A minibinder against the HigA family addiction module antidote protein

The starting design was a 92-residue minibinder that laid three helices and a loop against its target, the HigA family addiction module antidote protein from Hyphomicrobiales. All structures and binding effects described here came from computation, not measurement.

Target sequence: MTISKSPAIHPGEILRQLYLEPLDMSPYALAKHLNIPRTRIERIVTEKLGITADTALRLAKLFKTTPEYWLNLQNAFDIKSAVAVLEADLANIKELEAA

Starting design: MSLEEYVIKLLKYFVDENDKESLKQLLRRSFKIVQVKLEKKSAKQIELGNVLAKIAKEGGVEIDNIEKLTDEEIEEIVDKLADKIMEKYLNQ

On binder helix 1, Tyr6, Leu10, Tyr13 and Phe14 covered a nonpolar patch formed by target Ile9, Ile14, Leu18 and Leu73, while Lys9 and Glu17 made salt bridges with target Glu13 and Lys80, respectively. Helix 2 crossed target Tyr19, Thr65 and Tyr69. The following loop enclosed target Leu23, and helix 3 rested on target Glu21 and Pro22. This design served as the first lead, and each variant was built from and compared with the current lead.

1. With phenylalanine 14 changed to leucine and glutamate 17 to lysine, recognition of the target was predicted to deteriorate. On helix 1, Leu14 only grazed target Leu73, where the ring had packed. Lys17 lost the hydrogen bond to target Ser4 and the salt bridge to target Lys80, bringing like charges together. Either change could have been responsible, and neither was kept.

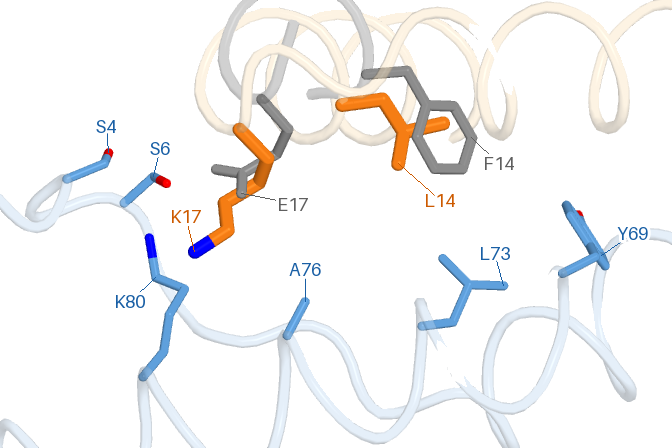
Glutamate 17 to lysine and phenylalanine 14 to leucine, with old side chains gray, new ones orange and target residues, including Ser4, Leu73 and Lys80, blue. Throughout, dashed lines are the polar contacts of just the one model drawn; a bond that most other predictions lack is treated as absent in the text.

2. After isoleucine 33 was changed to leucine and glutamine 45 to asparagine, the binder was expected to bind more loosely. Leu33 on helix 2 touched target Tyr19 as well as Leu23, and Asn45 on helix 3 gained a hydrogen bond to the backbone of target Pro22. However, binder Leu38 came away from target Leu23, which may have outweighed those gains. The lead was unchanged.

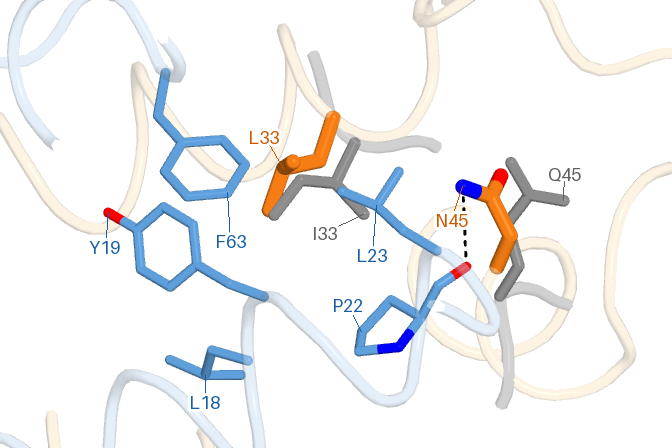
Isoleucine 33 to leucine and glutamine 45 to asparagine, with target Tyr19, Pro22 and Leu23.

3. In the model, changing arginine 29 to lysine and leucine 38 to glycine rendered the binder less sticky toward the target. Lys29 on helix 2 preserved the hydrogen bonds to the backbone of target Phe63 and Lys64. Gly38 in the loop lost contact with target Leu23, and binder Leu48 left target Pro22. Reduced nonpolar cover and a more flexible loop were plausible causes, and the pair was dropped.

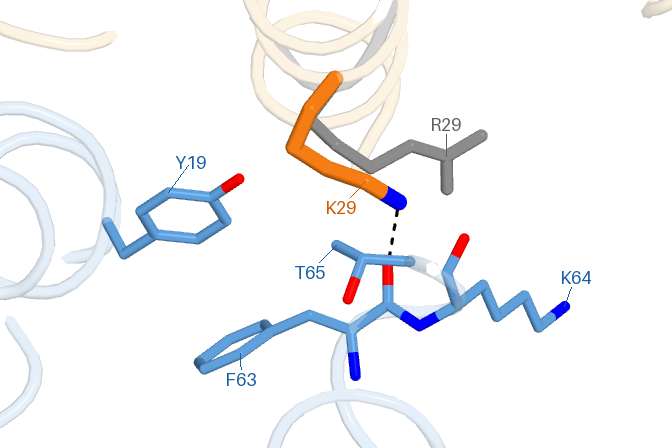
Arginine 29 to lysine, with target Tyr19, Phe63, Lys64 and Thr65.

4. With tyrosine 6 changed to histidine, predicted recognition deteriorated. His6 on helix 1 still hydrogen-bonded to target Glu13 but no longer lay against target Gln17 and Leu18. Binder Lys9 lost its salt bridge, and Leu10 withdrew from target Ile9 and Leu18. Despite some new packing elsewhere, the polar imidazole appeared to unsettle this helix, so tyrosine stayed.

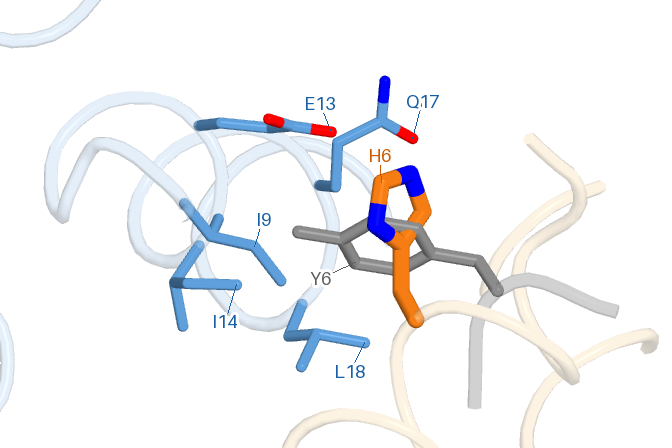
Tyrosine 6 to histidine, with target Glu13, Gln17 and Leu18.

5. After tyrosine 6 was changed to phenylalanine and leucine 10 to valine, the binder was predicted to bind more tightly. Lacking a hydroxyl, Phe6 gave up the hydrogen bond to target Glu13 but reached target Ile14. The smaller Val10 held target Ile9 and Ile14 while releasing Leu18, and binder Phe14 gained contact with target Tyr69. Helix 1 may have fitted the nonpolar patch better, although neither substitution could be credited alone. This variant became the current lead.

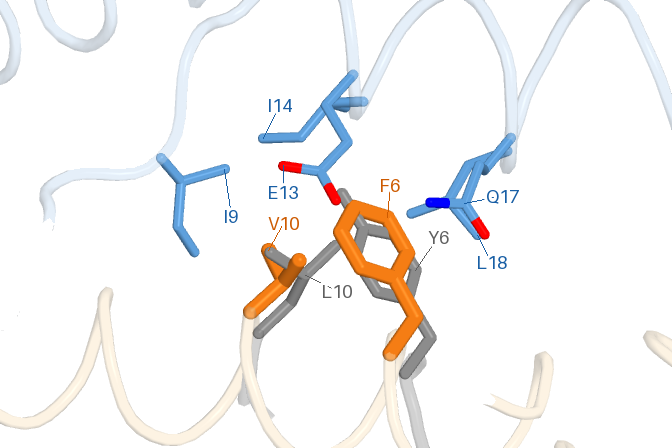
Tyrosine 6 to phenylalanine and leucine 10 to valine, with target Ile9, Glu13, Ile14 and Leu18.

6. Changing leucine 26 to phenylalanine and lysine 44 to leucine made the modelled binder less sticky. Phe26 on helix 2 kept target Leu18 and added Tyr69, while Leu44 on helix 3 lay against target Glu21 and Pro22 as lysine had. Binder Gln45 slipped off target Pro22, but the contacts did not clearly explain the decline. Neither substitution was retained.

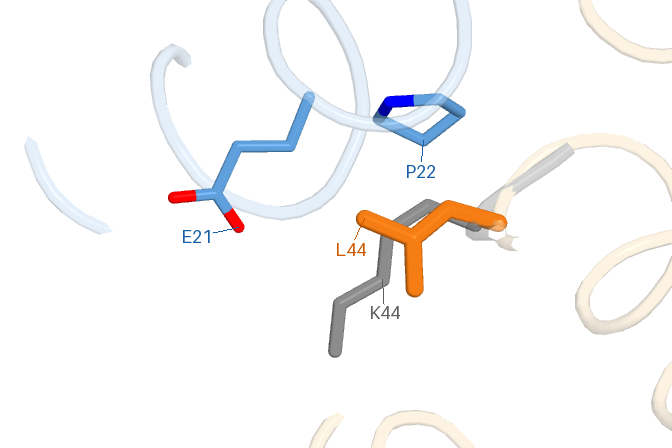
Lysine 44 to leucine, with target Glu21 and Pro22.

7. With phenylalanine 14 changed to aspartate and leucine 26 to serine, recognition was predicted to deteriorate sharply. Asp14 lost the ring's packing against target Tyr69 and Leu73, and Ser26 fell short of target Leu18. Binder Ser22 also left target Tyr69, and Gln25 stopped hydrogen-bonding to target Thr66. A carboxylate is costly to strip of water and probably suited this nonpolar surface poorly, though its effect was not isolated. The variant was discarded.

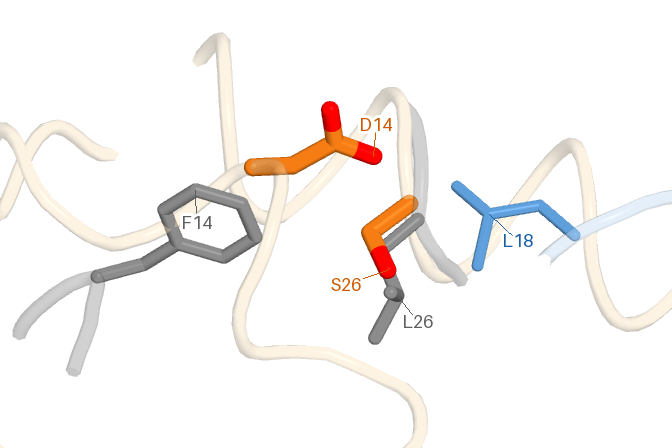
Phenylalanine 14 to aspartate and leucine 26 to serine, with target Leu18 and the old binder laid onto the new pose.

8. After leucine 48 was changed to phenylalanine, the binder was expected to bind much as before. The ring on helix 3 kept target Pro22 and extended to target Leu18, but binder Leu26 and Lys44 lost their packing on those same residues. Contact seemed to have been merely redistributed, and Leu48 stayed.

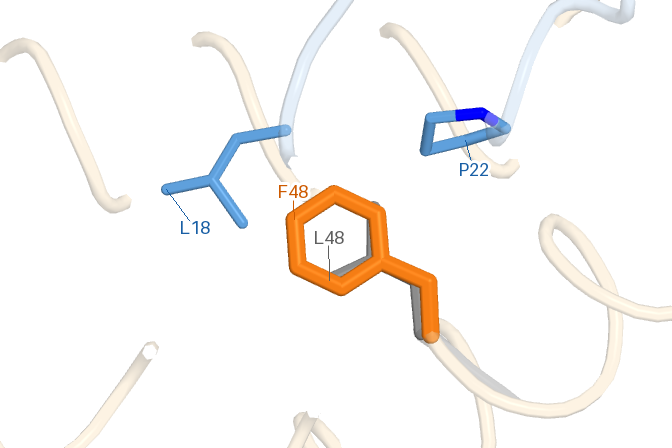
Leucine 48 to phenylalanine, with target Leu18 and Pro22.

9. In the model, changing phenylalanine 6 to tyrosine and glutamine 25 to methionine rendered the binder stickier. Target Glu13 regained its hydrogen bond from Tyr6 and its salt bridge with binder Lys9. On helix 2, Met25 gave up glutamine's hydrogen bonds to target Thr66 and lay against target Thr65 and Tyr69, a plausible fit for a flexible, nonpolar side chain. The contributions were not separated, and both substitutions entered the current lead alongside Val10.

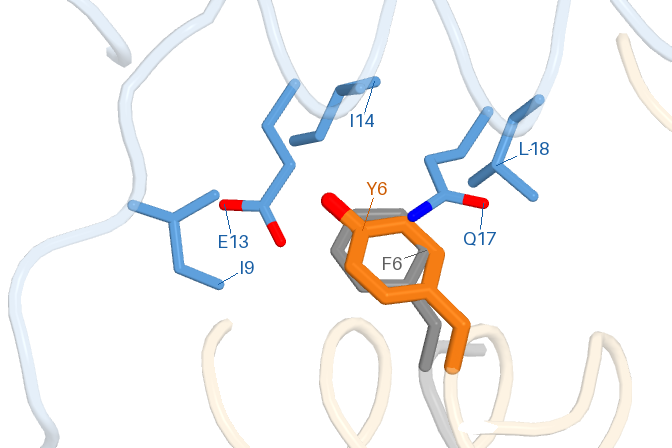
Phenylalanine 6 to tyrosine, with target Glu13, Ile14, Gln17 and Leu18.

10. With tyrosine 6 changed to phenylalanine and leucine 26 to methionine, predicted recognition continued essentially unaltered. Phe6 again gained target Ile14 while the polar links to target Glu13 disappeared, and Met26 touched target Tyr69 in addition to Leu18. The added packing may have balanced the lost bonds. The current lead stood.

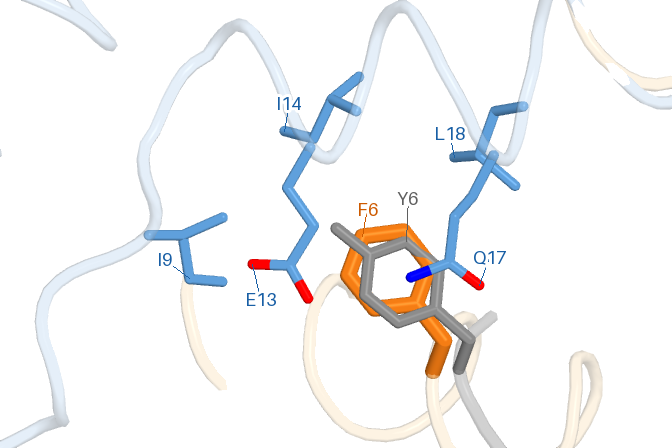
Tyrosine 6 to phenylalanine, with target Glu13, Ile14, Gln17 and Leu18.

11. After lysine 9 was changed to tyrosine and tyrosine 13 to valine, the binder was predicted to bind more loosely. On helix 1, Tyr9 exchanged the salt bridge with target Glu13 for contact with target Pro7, and the short Val13 no longer reached target Lys80. Binder Tyr6, Val10 and Phe14 also lost interactions, suggesting a disturbance along the helix. The pair was set aside.

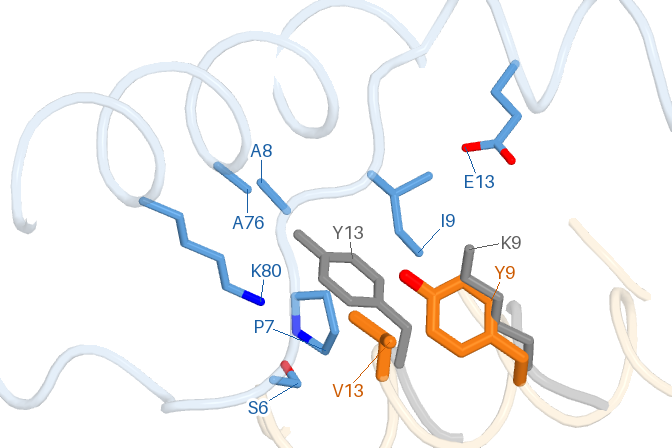
Tyrosine 13 to valine and lysine 9 to tyrosine, with target Pro7, Ile9, Glu13 and Lys80.

12. Changing lysine 9 to phenylalanine and leucine 48 to valine left the modelled binder about as sticky as before. Phe9 likewise traded the salt bridge for target Pro7. Val48 lost target Pro22, which binder Ile33 picked up. Tolerance of a ring at position 9 hinted that losing Tyr13 had been the costlier change in variant 11. The current lead was kept.

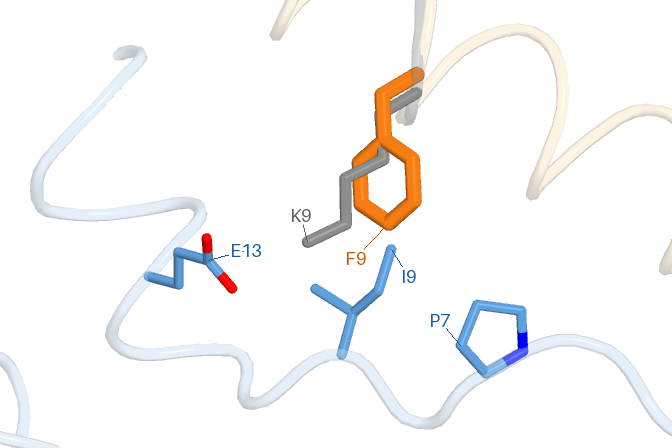
Lysine 9 to phenylalanine, with target Pro7, Ile9 and Glu13.

13. With asparagine 18 changed to valine, recognition was predicted to improve. Asn18 on helix 1 had made no lasting contact, whereas Val18 nestled against target Asn72 and Leu73. Binder Tyr13 gained a hydrogen bond to the backbone of target Ile9, Val10 shifted from target Ile14 to Leu18, and contacts with target Ser6 lapsed. The compact nonpolar side chain probably extended the buried surface beside binder Phe14. This variant became the current lead.

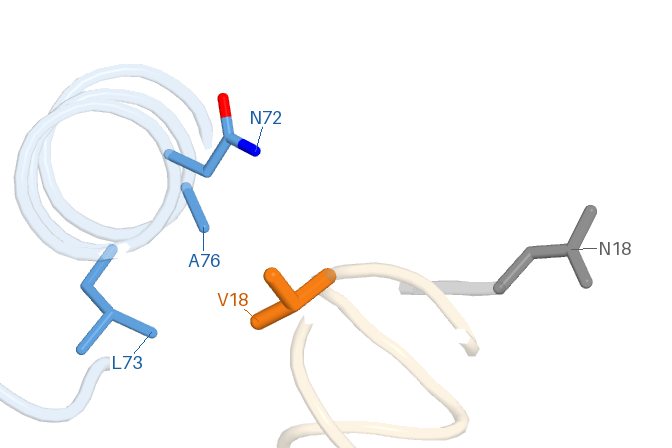
Asparagine 18 to valine, with target Asn72, Leu73 and Ala76 and the old binder laid onto the new pose.

14. After methionine 25 was changed to arginine and arginine 29 to serine, the binder was expected to bind about as before. Arg25 still lay along target Tyr69 but moved from target Thr65 to Thr66. Ser29 gave up the stretch from target Phe63 to Thr65 and hydrogen-bonded to target Tyr19, perhaps in compensation. Neither substitution was carried forward.

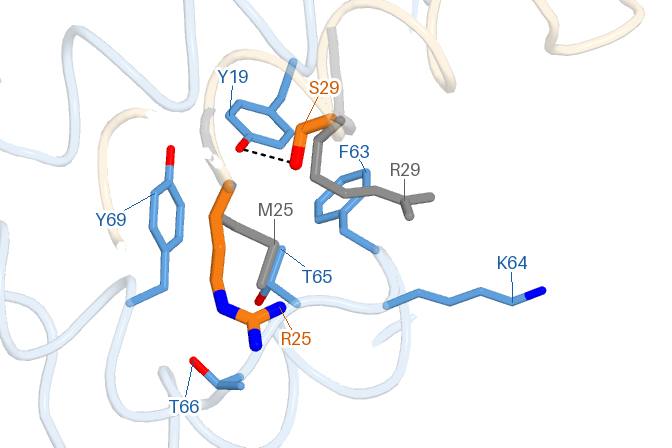
Methionine 25 to arginine and arginine 29 to serine, with target Tyr19, Thr65, Thr66 and Tyr69.

15. In the model, changing valine 7 to isoleucine made the binder no more or less sticky. The extra carbon turned a glancing touch between this helix 1 position and target Leu18 into steady packing. That leucine was already contacted by binder Tyr6 and Val10, so there may have been little left to bury. Val7 remained.

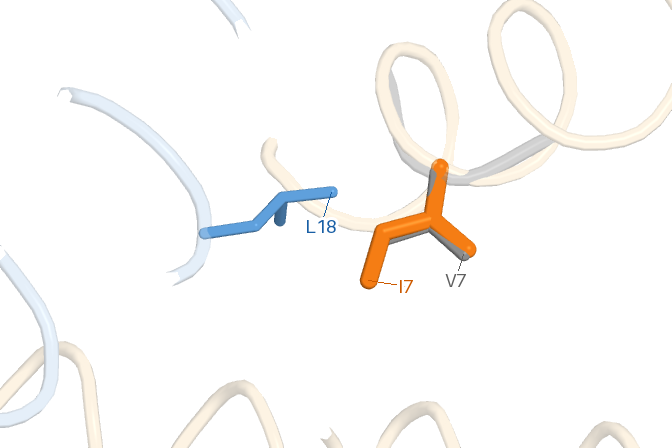
Valine 7 to isoleucine, with target Leu18.

16. With phenylalanine 14 changed to tyrosine, predicted recognition stayed about the same. The ring remained against target Tyr69 and Leu73 and added a hydrogen bond to the former, while contact with target Ile14 passed to binder Val10. The new bond may only have repaid the cost of removing the hydroxyl from water. Phe14 was retained.

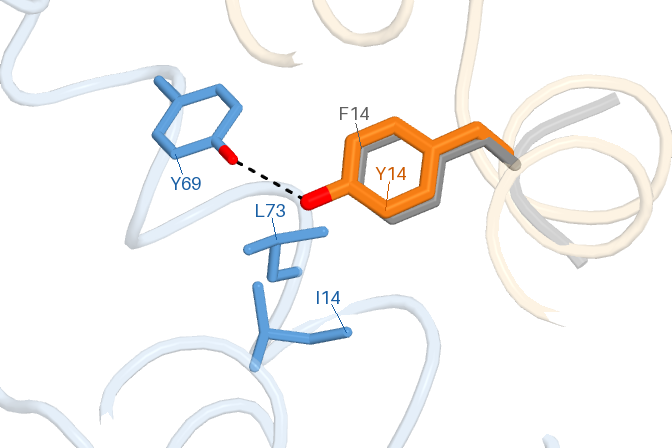
Phenylalanine 14 to tyrosine, with target Ile14, Tyr69 and Leu73.

17. After leucine 26 was changed to aspartate, the binder was predicted to bind much as before. Leu26 only skimmed the target in this lead, whereas Asp26 hydrogen-bonded to target Tyr69. Losses elsewhere, including the binder's Lys9 salt bridge and Val18's contact with target Leu73, may have offset that gain. Aspartate was not adopted, but its tolerance here pointed to position 14 as the likelier problem in variant 7.

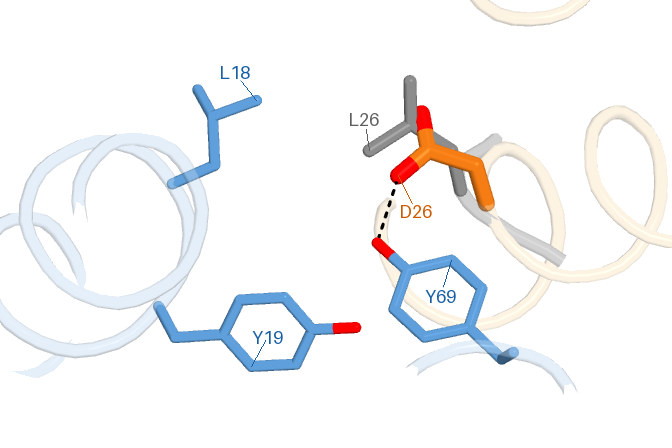
Leucine 26 to aspartate, with target Leu18, Tyr19 and Tyr69.

18. Changing tyrosine 6 to valine and lysine 44 to alanine left the modelled binder about equally sticky. Val6 kept only target Gln17. Ala44 still touched target Glu21 and Pro22 but lost the salt bridge to Glu21 and a hydrogen bond to Gln17. New packing of binder Val10 on target Ile14, and of Ile33 on target Pro22, may have compensated. The current lead was unchanged.

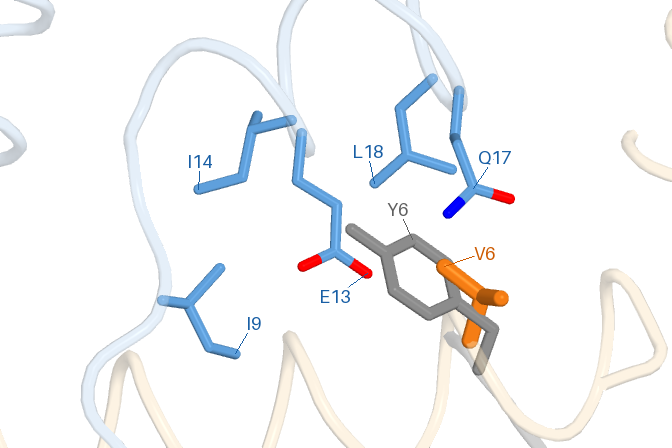
Tyrosine 6 to valine, with target Glu13, Gln17 and Leu18.

The best design overall was variant 13, which differed from the start by leucine 10 to valine, asparagine 18 to valine and glutamine 25 to methionine. Its predicted binding was far better than that of the starting design, and its interface was modelled with confidence.

Final design: MSLEEYVIKVLKYFVDEVDKESLKMLLRRSFKIVQVKLEKKSAKQIELGNVLAKIAKEGGVEIDNIEKLTDEEIEEIVDKLADKIMEKYLNQ

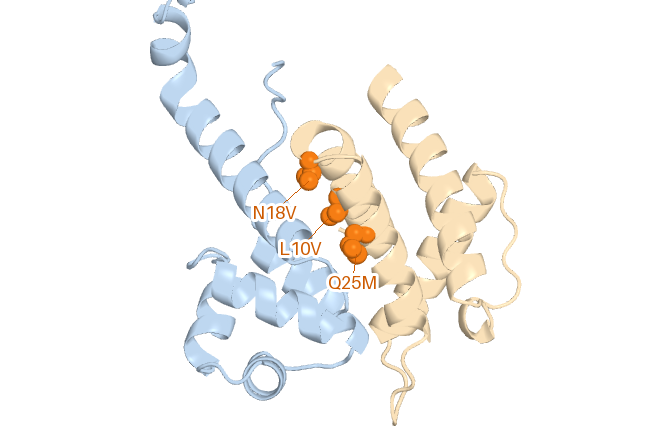
The whole final complex, with the target pale blue, the binder pale orange and side chains that differ from the start as orange spheres.

Overall, the predictions favored a nonpolar face on binder helix 1, spanning target Ile9, Ile14, Leu18, Tyr69 and Leu73. That face had aromatic rings at positions 13 and 14, with phenylalanine or tyrosine serving at 14, and compact valines at 10 and 18. Val18 was the only gain traced to a single substitution. The best design also placed Met25 against target Tyr69, paired Glu17 with target Lys80, and gathered the aliphatic Ile33, Val36 and Leu38 around target Leu23. Binder positions 7, 9, 25, 26, 29, 44 and 48 each tolerated some replacement, and position 6 accepted phenylalanine or valine alongside other changes.

The predictions disfavored histidine at binder position 6. On the less certain evidence of paired substitutions, they also argued against removing the ring at 13 or 14, placing a charge at 14, reversing the charge at 17, or pulling Leu38 away from target Leu23. Extra bulk or an added hydrogen bond on surface already covered brought no clear predicted benefit, whereas a small nonpolar side chain at an unused edge position did.